# Antibody Fv variants against a SUEL-type lectin domain

The target is the SUEL-type lectin domain of beta-galactosidase 13 from Arabidopsis thaliana.

Target sequence: DDVHLTANLKCSGTKKISAVEFASFGNPNGTCGNFTLGSCNAPVSKKVVEKYCLGKAECVIPVNKSTFEQDKKDSCPKVEKKLAVQVKCG

Starting Fv, numbered sequentially along each chain: VH: EVQLVQSGAEVKKPGESLKISCKGSGYTSTVSIDGWVRQMPGKGLEWMGMIFLSVGTPYYSEKFKVQVTISADKSISTAYLQWSSLKASDTAMYYCARQILSEEEDEYYWGQGTLVTVSS VL: DIVMTQTPLSLSVTPGQPASISCRSSQSVVNTDGTNHLHWYLQKPGQSPQLLIYEGSNRESGVPDRFSGSGSGTDFTLKISRVEAEDVGVYYCMQNFQVPDTFGQGTKVEIK

In silico complex, binder last:
């Protein structure tokens, strides 16, 4: 099940992103509200998304290896990478 | 060992441009964020903005958004802070502070500071 | 922006006596995993800031155990159980929970 990740997160009204409930760059499973990790996950995915998004009404996250993976080791070289993010607005 | 080395002290006149640097070494590739911190003489620490080194898109605090430009050259692990036209009020110590993200504990490092003096 | 308020702003301490510095944030700096994104720095005269306590209560490597941090959410305290001459400087709290990162005003600690 290919979940297409938005690089652009936006809260309605005057609300701002108060928490990152899920974040995974790799091969996450599921759809909004029901995301789970796959076999491949950049370990700092949540921290990266938090830096872009916490406290913001809107954030834009580049979805690529350089944003989430910076070491020489790609433990999942054959995996098509995507980003799943779920946030809480408040 | 991890080191952040900033470019040397600068003495400039109002209206001149300036670009100072912060080069990191001694760590393997990780997701890292370079922040810049100003300390005016006798004053506290002010966060100016940051940049993810590998992406190159900066974020600024509102106070500094139009005052400076933050950029990076990831190939040499270096971040830059740049003014197009210095003012006397830019006289301050400027620190780079780098956060290296990890699953467990993030690592935090500071450069030695770059003193910028702007005077007629 | 999250405002960090330190009290006191200045502290004059007899050597060997305890010191306590308070830091209050205008909104919570605790993440859903329980982590406090609140850090304490010491800037000794003429030096770069150095990390003392990270994530509210964890002592950085090499920091003497007379330094301790406590608190959660919006109220944090740095304690020095016995102040020594080498502890002189300005102490800052800093949050990096939300961009922009912000510092408290600083607390200048002196030996009297």
């Amino acid at each position: 099940d290919d979940v297409h990740l938005t690089a652009n997160l936006k809260c309605s009204g005057t609300k701002k992103i108060s928490a990152v409930e899920f974040a995974s760059f790799g091969n996450p499973n599921g759809t909004c509200g029901n995301f789970t990790l796959g076999s491949c996950n950049a370990p700092v995915s949540k921290k990266v998304v938090e830096k872009y998004c916490l406290g913001k009404a809107e954030c834009v996250i580049p979805v690529n290896k350089s944003t989430f993976e910076q070491d020489k080791k790609d433990s999942c070289p054959k995996v098509e990478k995507k980003l799943a993010v779920q946030v809480k607005c408040g | 060992e991890v080191q952040l080395v900033q470019s040397g002290a600068e003495v400039k006149k109002p209206g001149e441009s300036l670009k100072i640097s912060c080069k990191g070494s001694g760590y393997t590739s990780t997701v890292s964020i370079d922040g810049w911190v100003r300390q005016m003489p006798g004053k506290g620490l002010e966060w100016m903005g940051m940049i993810f080194l590998s992406v190159g898109t900066p974020y600024y605090s509102e106070k500094f958004k139009v005052q400076v430009t933050i950029s990076a050259d990831k190939s040499i692990s270096t971040a830059y802070l740049q003014w197009s036209s210095l003012k006397a009020s830019d006289t301050a110590m400027y620190y780079c502070a780098r956060q290296i993200l990890s699953e467990e504990e993030d690592e935090y490092y500071w450069g030695q500071g770059t003193l910028v003096t702007v005077s007629s | 922006d999250i405002v960090m308020t330190q009290t006191p702003l200045s502290l004059s301490v007899t050597p060997g006596q305890p010191a306590s510095i308070s830091c209050r944030s205008s909104q919570s700096v605790v993440n859903t995993d329980g982590t406090n994104h609140l850090h304490w720095y010491l800037q000794k005269p003429g030096q770069s800031p150095q990390l003392l306590i990270y994530e509210g209560s964890n002592r950085e490597s090499g920091v003497p155990d007379r330094f301790s941090g406590s608190g959660s959410g919006t109220d944090f305290t740095l304690k020095i159980s016995r102040v020594e001459a080498e502890d002189v400087g300005v102490y800052y709290c800093m949050q990096n929970f939300q961009v922009p990162d912000t510092f408290g005003q600083g607390t200048k600690v002196e030996i009297k």

All structures and outcomes here are computed predictions, and none comes from an experiment.

## 1. Heavy 30

The substitution T to G at heavy position 30, in CDR-H1, outperforms the starting Fv in silico and becomes the current lead. The backbone of T30 hydrogen-bonds to target Q70, whereas glycine only grazes it. However, heavy V31 and L101 both gain contact with target V48, so a more flexible loop may let these hydrophobic side chains settle against the target helix.

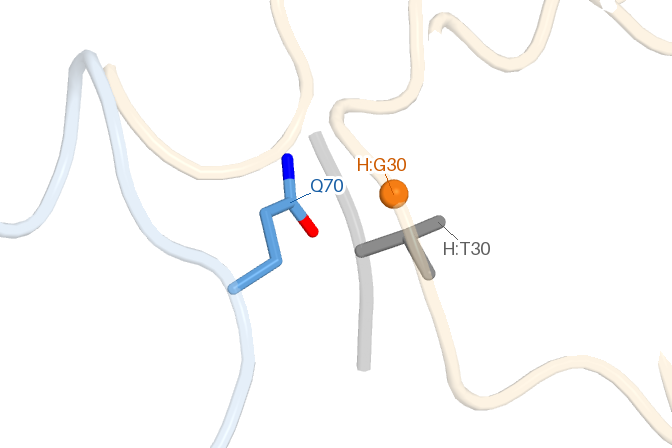
T to G at heavy position 30 beside target Q70, with the old side chain gray, the new one orange and the target blue. Only one of the repeated predictions is pictured each time, with dashes for its possible hydrogen bonds; the text goes by what most predictions agree on, which may be fewer bonds.

## 2. Heavy 33, 54, 103; light 99

This design combines I to D at heavy position 33, S to H at 54 and E to Y at 103 with V to Q at light position 99. Predicted binding is far weaker, and the lead stays. The model cannot place the antibody reliably, leaving the new contacts unknown. Losing heavy I33 against target K51 is one possible cost among several.

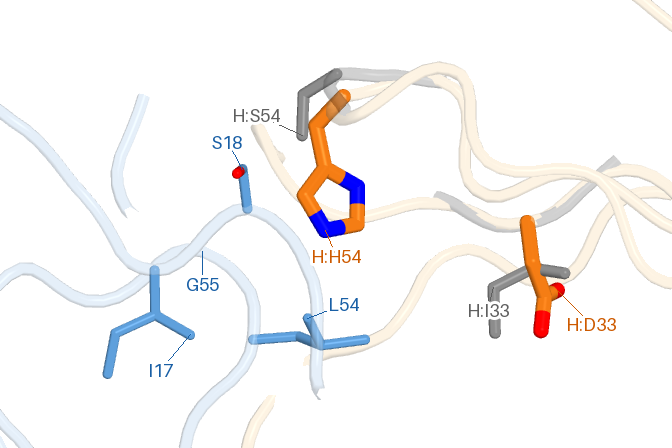
Heavy S to H at 54 and I to D at 33, with the old binder overlaid on the new pose near target I17, S18, L54 and G55.

## 3. Heavy 31, 54, 101; light 99

The heavy chain takes V to L at position 31, S to E at 54 and L to W at 101, and the light chain V to Y at 99. The set is predicted to be severely damaging and is dropped. No dependable binding geometry emerges. Heavy V31 and L101 meet at target V48 in the lead, so larger residues may crowd that spot.

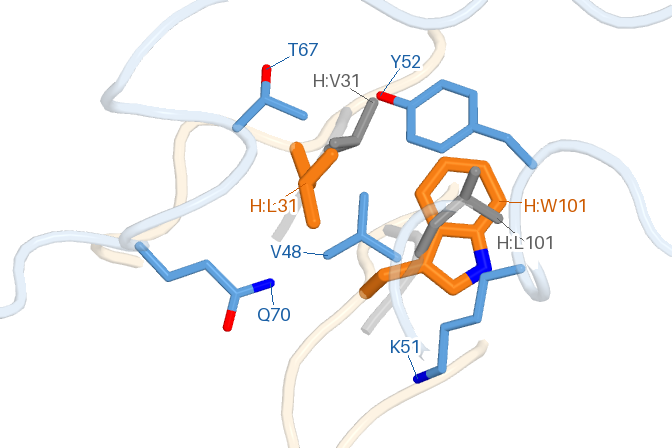
Heavy V to L at 31 and L to W at 101, with the old binder overlaid on the new pose near target V48, K51 and Y52.

## 4. Heavy 31, 33, 59, 106

All substitutions are heavy: V to Y at position 31, I to E at 33, Y to L at 59 and D to R at 106. By the model, this design is much less likely to bind, so it is set aside. Its placement is uncertain. Arginine removes the negative charge that pairs D106 with target K47, a plausible penalty, but three packing residues change too.

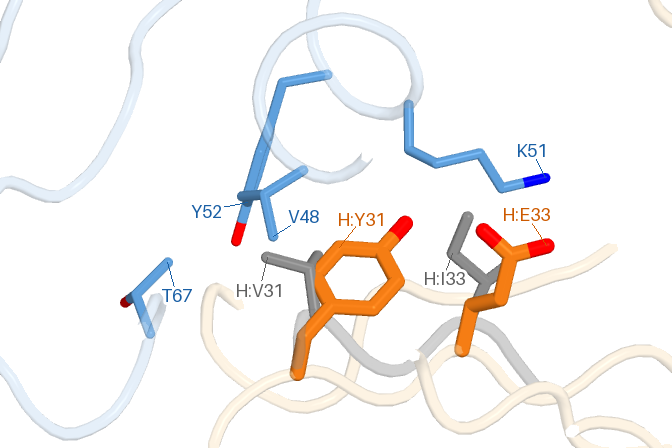
Heavy V to Y at 31 and I to E at 33, with the old binder overlaid on the new pose near target V48, K51 and Y52.

## 5. Light 99

V to R at light position 99, in CDR-L3, is predicted to be tolerated, with too little change to replace the lead. Valine bonds to target K56 through its backbone; arginine reaches the backbone of target K51 and Y52 and lies against the similarly charged K56. Repulsion may offset the new bonds, as may losing the light D101 salt bridge to K51 and the heavy E104 bond to target K47.

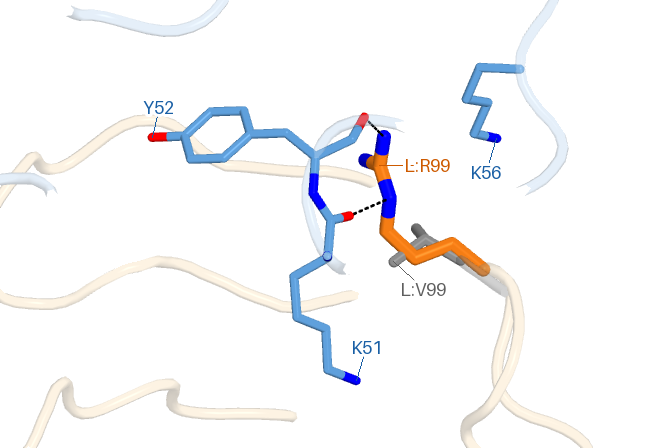
V to R at light position 99, with target K51, Y52 and K56.

## 6. Light 101

With D to Y at light position 101, predicted binding is weaker, and the lead is unchanged. A salt bridge to target K51 becomes a hydrogen bond, and light V99 loses its bond to target K56. The lysine at 51 probably favors a charged partner over a neutral one alone.

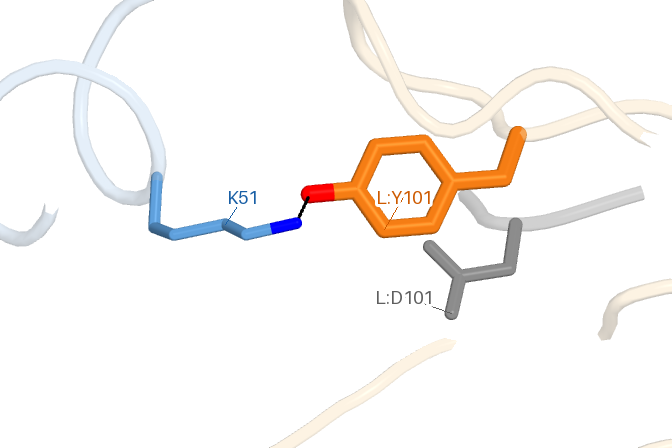
D to Y at light position 101, with target K51.

## 7. Heavy 52

F to K at heavy position 52, in CDR-H2, is predicted to weaken binding greatly and is not kept. The phenyl ring rests against target K51 and Y52, while lysine retains only Y52. Nearby heavy V55 and Y59 also lose packing. This site seems to need a broad nonpolar surface, and a positive charge near K51 may add to the cost.

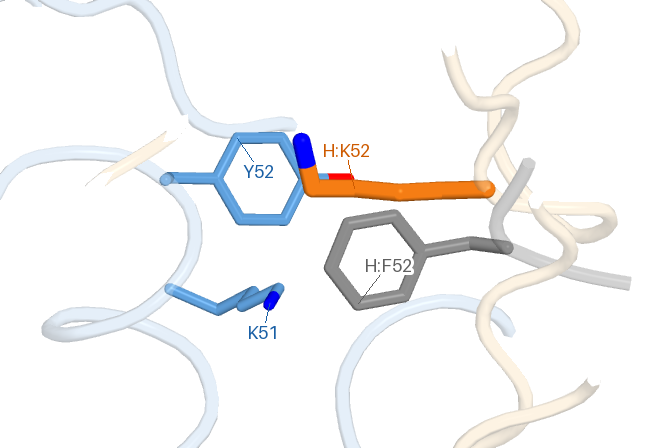
F to K at heavy position 52, with target K51 and Y52.

## 8. Heavy 54, 99; light 99, 101

S to R at heavy position 54 and Q to E at heavy 99 join V to R at light 99 and D to Y at light 101. The design slightly outperforms the lead in silico, and all four carry forward.

Heavy R54 trades serine's hydrogen bonds to target S66 and Q70 for one to the E69 backbone and a salt bridge with D71. Light R99 again reaches the target backbone. At target K51, heavy E99 turns a hydrogen bond into a salt bridge while light Y101 does the reverse. Moving the charged partner between chains may explain why tyrosine is acceptable here, unlike in design 6.

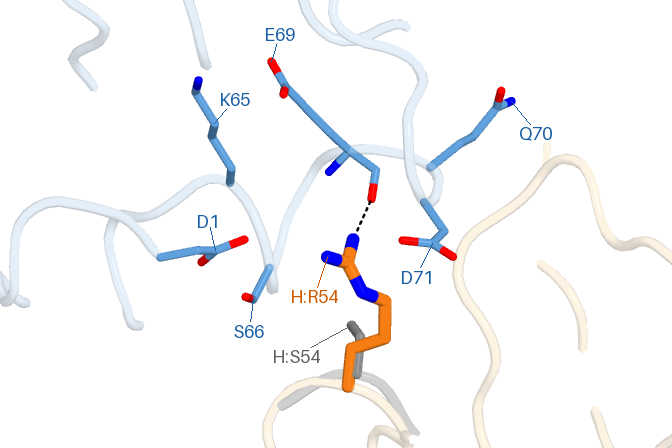
S to R at heavy position 54, with target S66, E69, Q70 and D71.

## 9. Light 96

N to Q at light position 96 leaves predicted binding essentially unchanged, so asparagine stays. Both residues hydrogen-bond to target K51 through their backbone, which presumably makes the extra side-chain length unimportant.

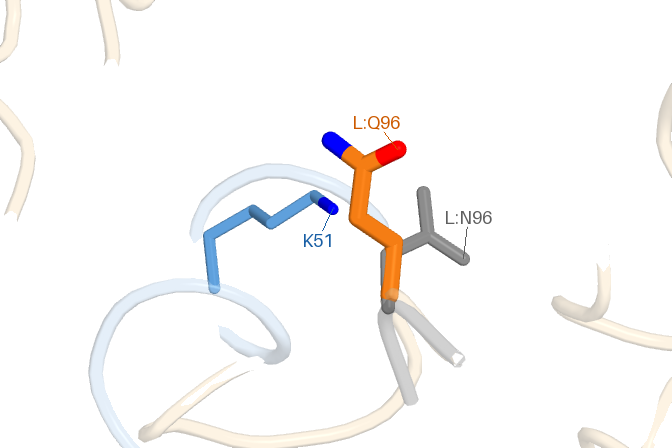
N to Q at light position 96, with target K51.

## 10. Heavy 33, 104; light 98, 99

The substitutions are I to Y at heavy position 33, E to N at heavy 104, Q to H at light 98 and R to Q at light 99. Together they underperform in silico and are discarded. Heavy Y33 adds a hydrogen bond to target K51, and light H98 preserves packing, but light Q99 gives up target Y52 and K56. Heavy N104 loses the backbone bond to target K47, and packing on target V48 disappears. A looser fit along this helix may outweigh the new bonds.

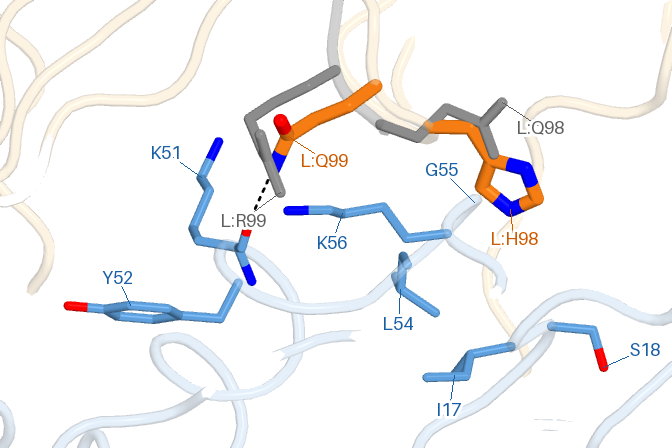
Light R to Q at 99 and Q to H at 98, with target K51, Y52, L54, G55 and K56.

## 11. Heavy 99

E to W at heavy position 99, in CDR-H3, is predicted to be highly damaging; glutamate stays. Tryptophan lies against target K51 but cannot form a salt bridge, and light Y101 offers no replacement charge. Heavy E104 and D106 also lose contacts with target K47, suggesting that the bulky ring disturbs the loop.

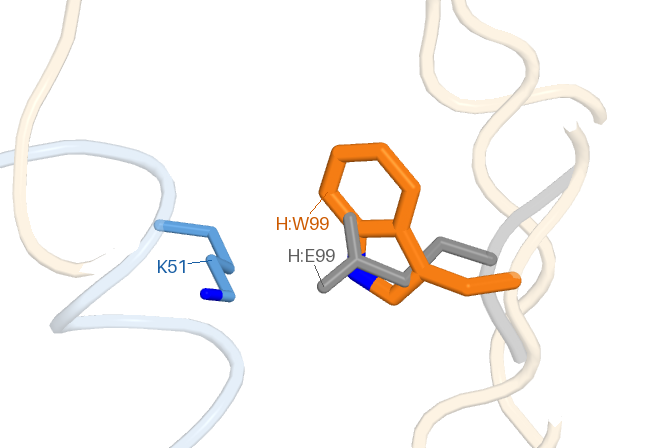
E to W at heavy position 99, with target K51.

## 12. Heavy 32, 54, 102; light 99

This design has S to I at heavy position 32, R to G at 54 and S to T at 102, plus R to P at light position 99. It performs about level with the lead in silico and is not adopted. Both arginines' polar contacts vanish, while heavy G54 bonds to target Q70 and heavy T102 keeps the backbone bond to target K47. Either the arginines contribute little or the other changes compensate.

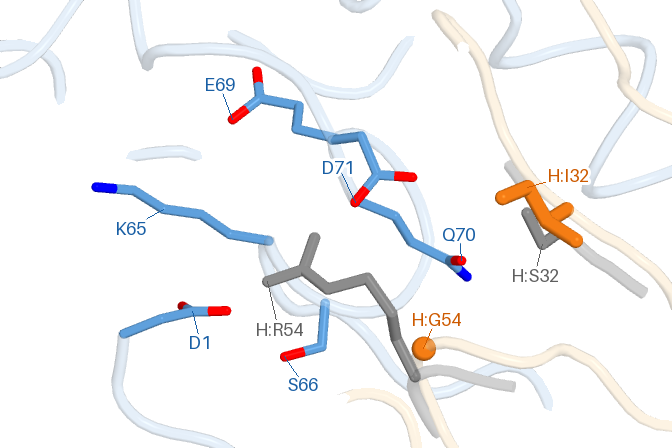
Heavy R to G at 54 and S to I at 32, with target S66, E69, Q70 and D71.

## 13. Heavy 54

R to S at heavy position 54 is predicted to be neutral, and the lead keeps arginine. Serine hydrogen-bonds to target Q70 in place of the links to E69 and D71. The D71 salt bridge therefore appears dispensable, and R54 is unlikely to explain design 8 by itself.

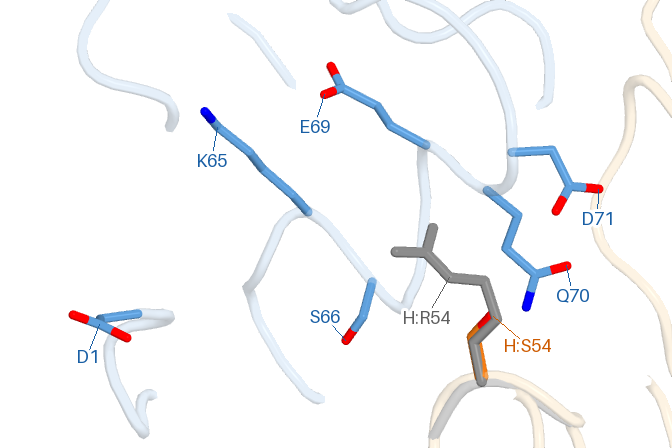
R to S at heavy position 54, with target S66, E69, Q70 and D71.

## 14. Heavy 32, 102, 107; light 97

S to I at heavy position 32, S to T at 102 and E to L at 107 accompany F to L at light position 97. The combination is predicted to be slightly advantageous and becomes the current lead. Heavy 32 and 107 make no persistent target contact before or after, heavy T102 retains the bond to target K47, and light L97 covers target L54 as phenylalanine does. The contacts do not explain the gain.

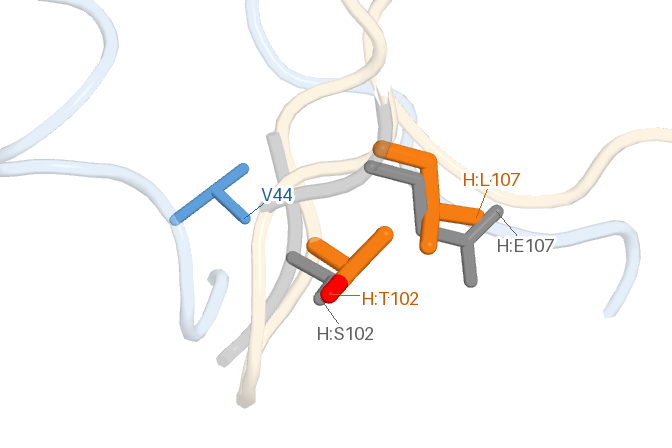
Heavy S to T at 102 and E to L at 107, with target V44.

## 15. Heavy 54, 58; light 96, 99

The heavy chain takes R to N at position 54 and P to T at 58, and the light chain N to D at 96 and R to T at 99. Predicted binding hardly moves, and the lead stands. Heavy N54 hydrogen-bonds to target Q70, light D96 adds a salt bridge to target K51, and light T99 bonds to target K56 but loses arginine's links to the target backbone. With heavy E99 present, another acid at K51 may add little.

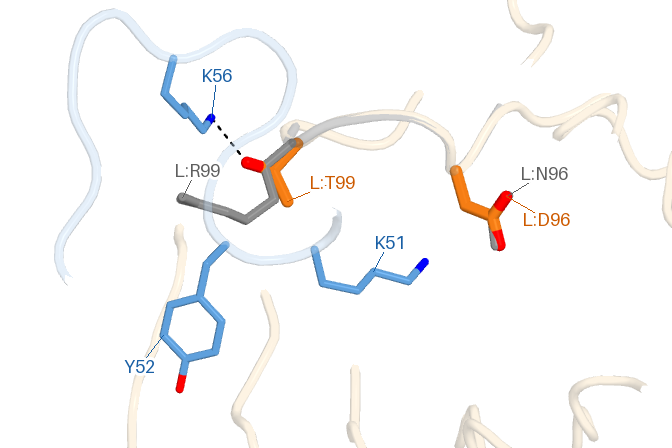
Light R to T at 99 and N to D at 96, with target K51, Y52 and K56.

## 16. Heavy 30, 102; light 96, 99

Here G to S at heavy position 30 and T to R at heavy 102 come with N to D at light 96 and R to P at light 99. The model finds this design far less likely to bind, and it is dropped. Heavy S30 gains bonds to target Q70, but light D96 and P99 lose the hydrogen bonds at their positions. Each light substitution appears in a tolerated design, so suspicion falls on their pairing, the loss of glycine, or the positive heavy R102 near target K47.

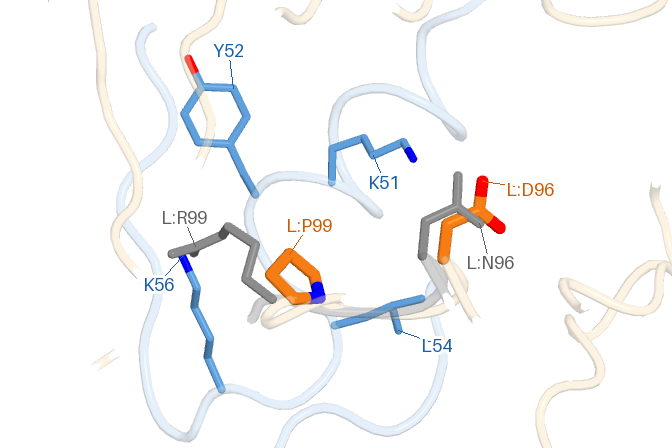
Light R to P at 99 and N to D at 96, with target K51, Y52, L54 and K56.

## 17. Heavy 30, 54, 99; light 37

G to T at heavy position 30, R to S at 54 and E to Q at 99 are combined with H to Y at light position 37. They are predicted to weaken binding sharply and are not kept. Heavy T30 bonds to target E69 and Q70, while heavy V31 leaves target V48. Heavy Q99 offers target K51 only a hydrogen bond, and light Y37 makes marginal contact. Designs 1 and 6 suggest that losing glycine and the salt bridge both contribute.

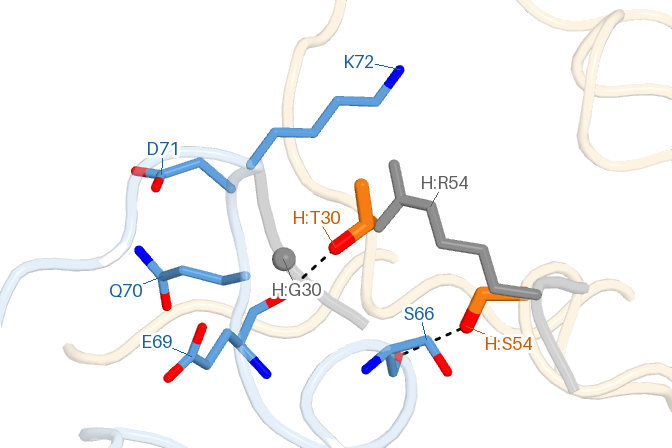
Heavy G to T at 30 and R to S at 54, with the old binder overlaid on the new pose near target S66, E69, Q70 and K72.

## What the predictions favor

Design 14 is the best overall, with far stronger predicted binding than the start and a confidently modelled interface.

Its sequence: VH: EVQLVQSGAEVKKPGESLKISCKGSGYTSGVIIDGWVRQMPGKGLEWMGMIFLRVGTPYYSEKFKVQVTISADKSISTAYLQWSSLKASDTAMYYCAREILTEEEDLYYWGQGTLVTVSS VL: DIVMTQTPLSLSVTPGQPASISCRSSQSVVNTDGTNHLHWYLQKPGQSPQLLIYEGSNRESGVPDRFSGSGSGTDFTLKISRVEAEDVGVYYCMQNLQRPYTFGQGTKVEIK

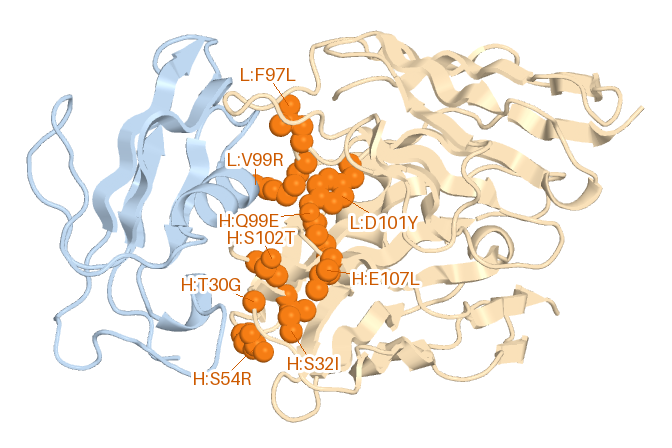
The whole final complex, with the target pale blue, the binder pale orange and side chains that differ from the start as orange spheres.

The predictions favor an interface centered on target K51, with an acidic partner at heavy 99 or light 101 and nonpolar packing from heavy I33, F52 and L101. They also favor glycine at heavy 30, with the aliphatic heavy V31 and L101 against target V48. Target K47 is held by the acidic heavy D106 and the CDR-H3 backbone, and target L54 by a hydrophobic residue at light 97, though neither role is tested in isolation.

Heavy 54 and light 99 accept varied side chains, and extra polar contacts around target Q70 and D71 bring no consistent predicted benefit. The clearest things to avoid are lysine at heavy 52, tryptophan at heavy 99 and replacing the only acid paired with K51. Evidence from combined substitutions also cautions against added bulk near V48 and positive charge near K47.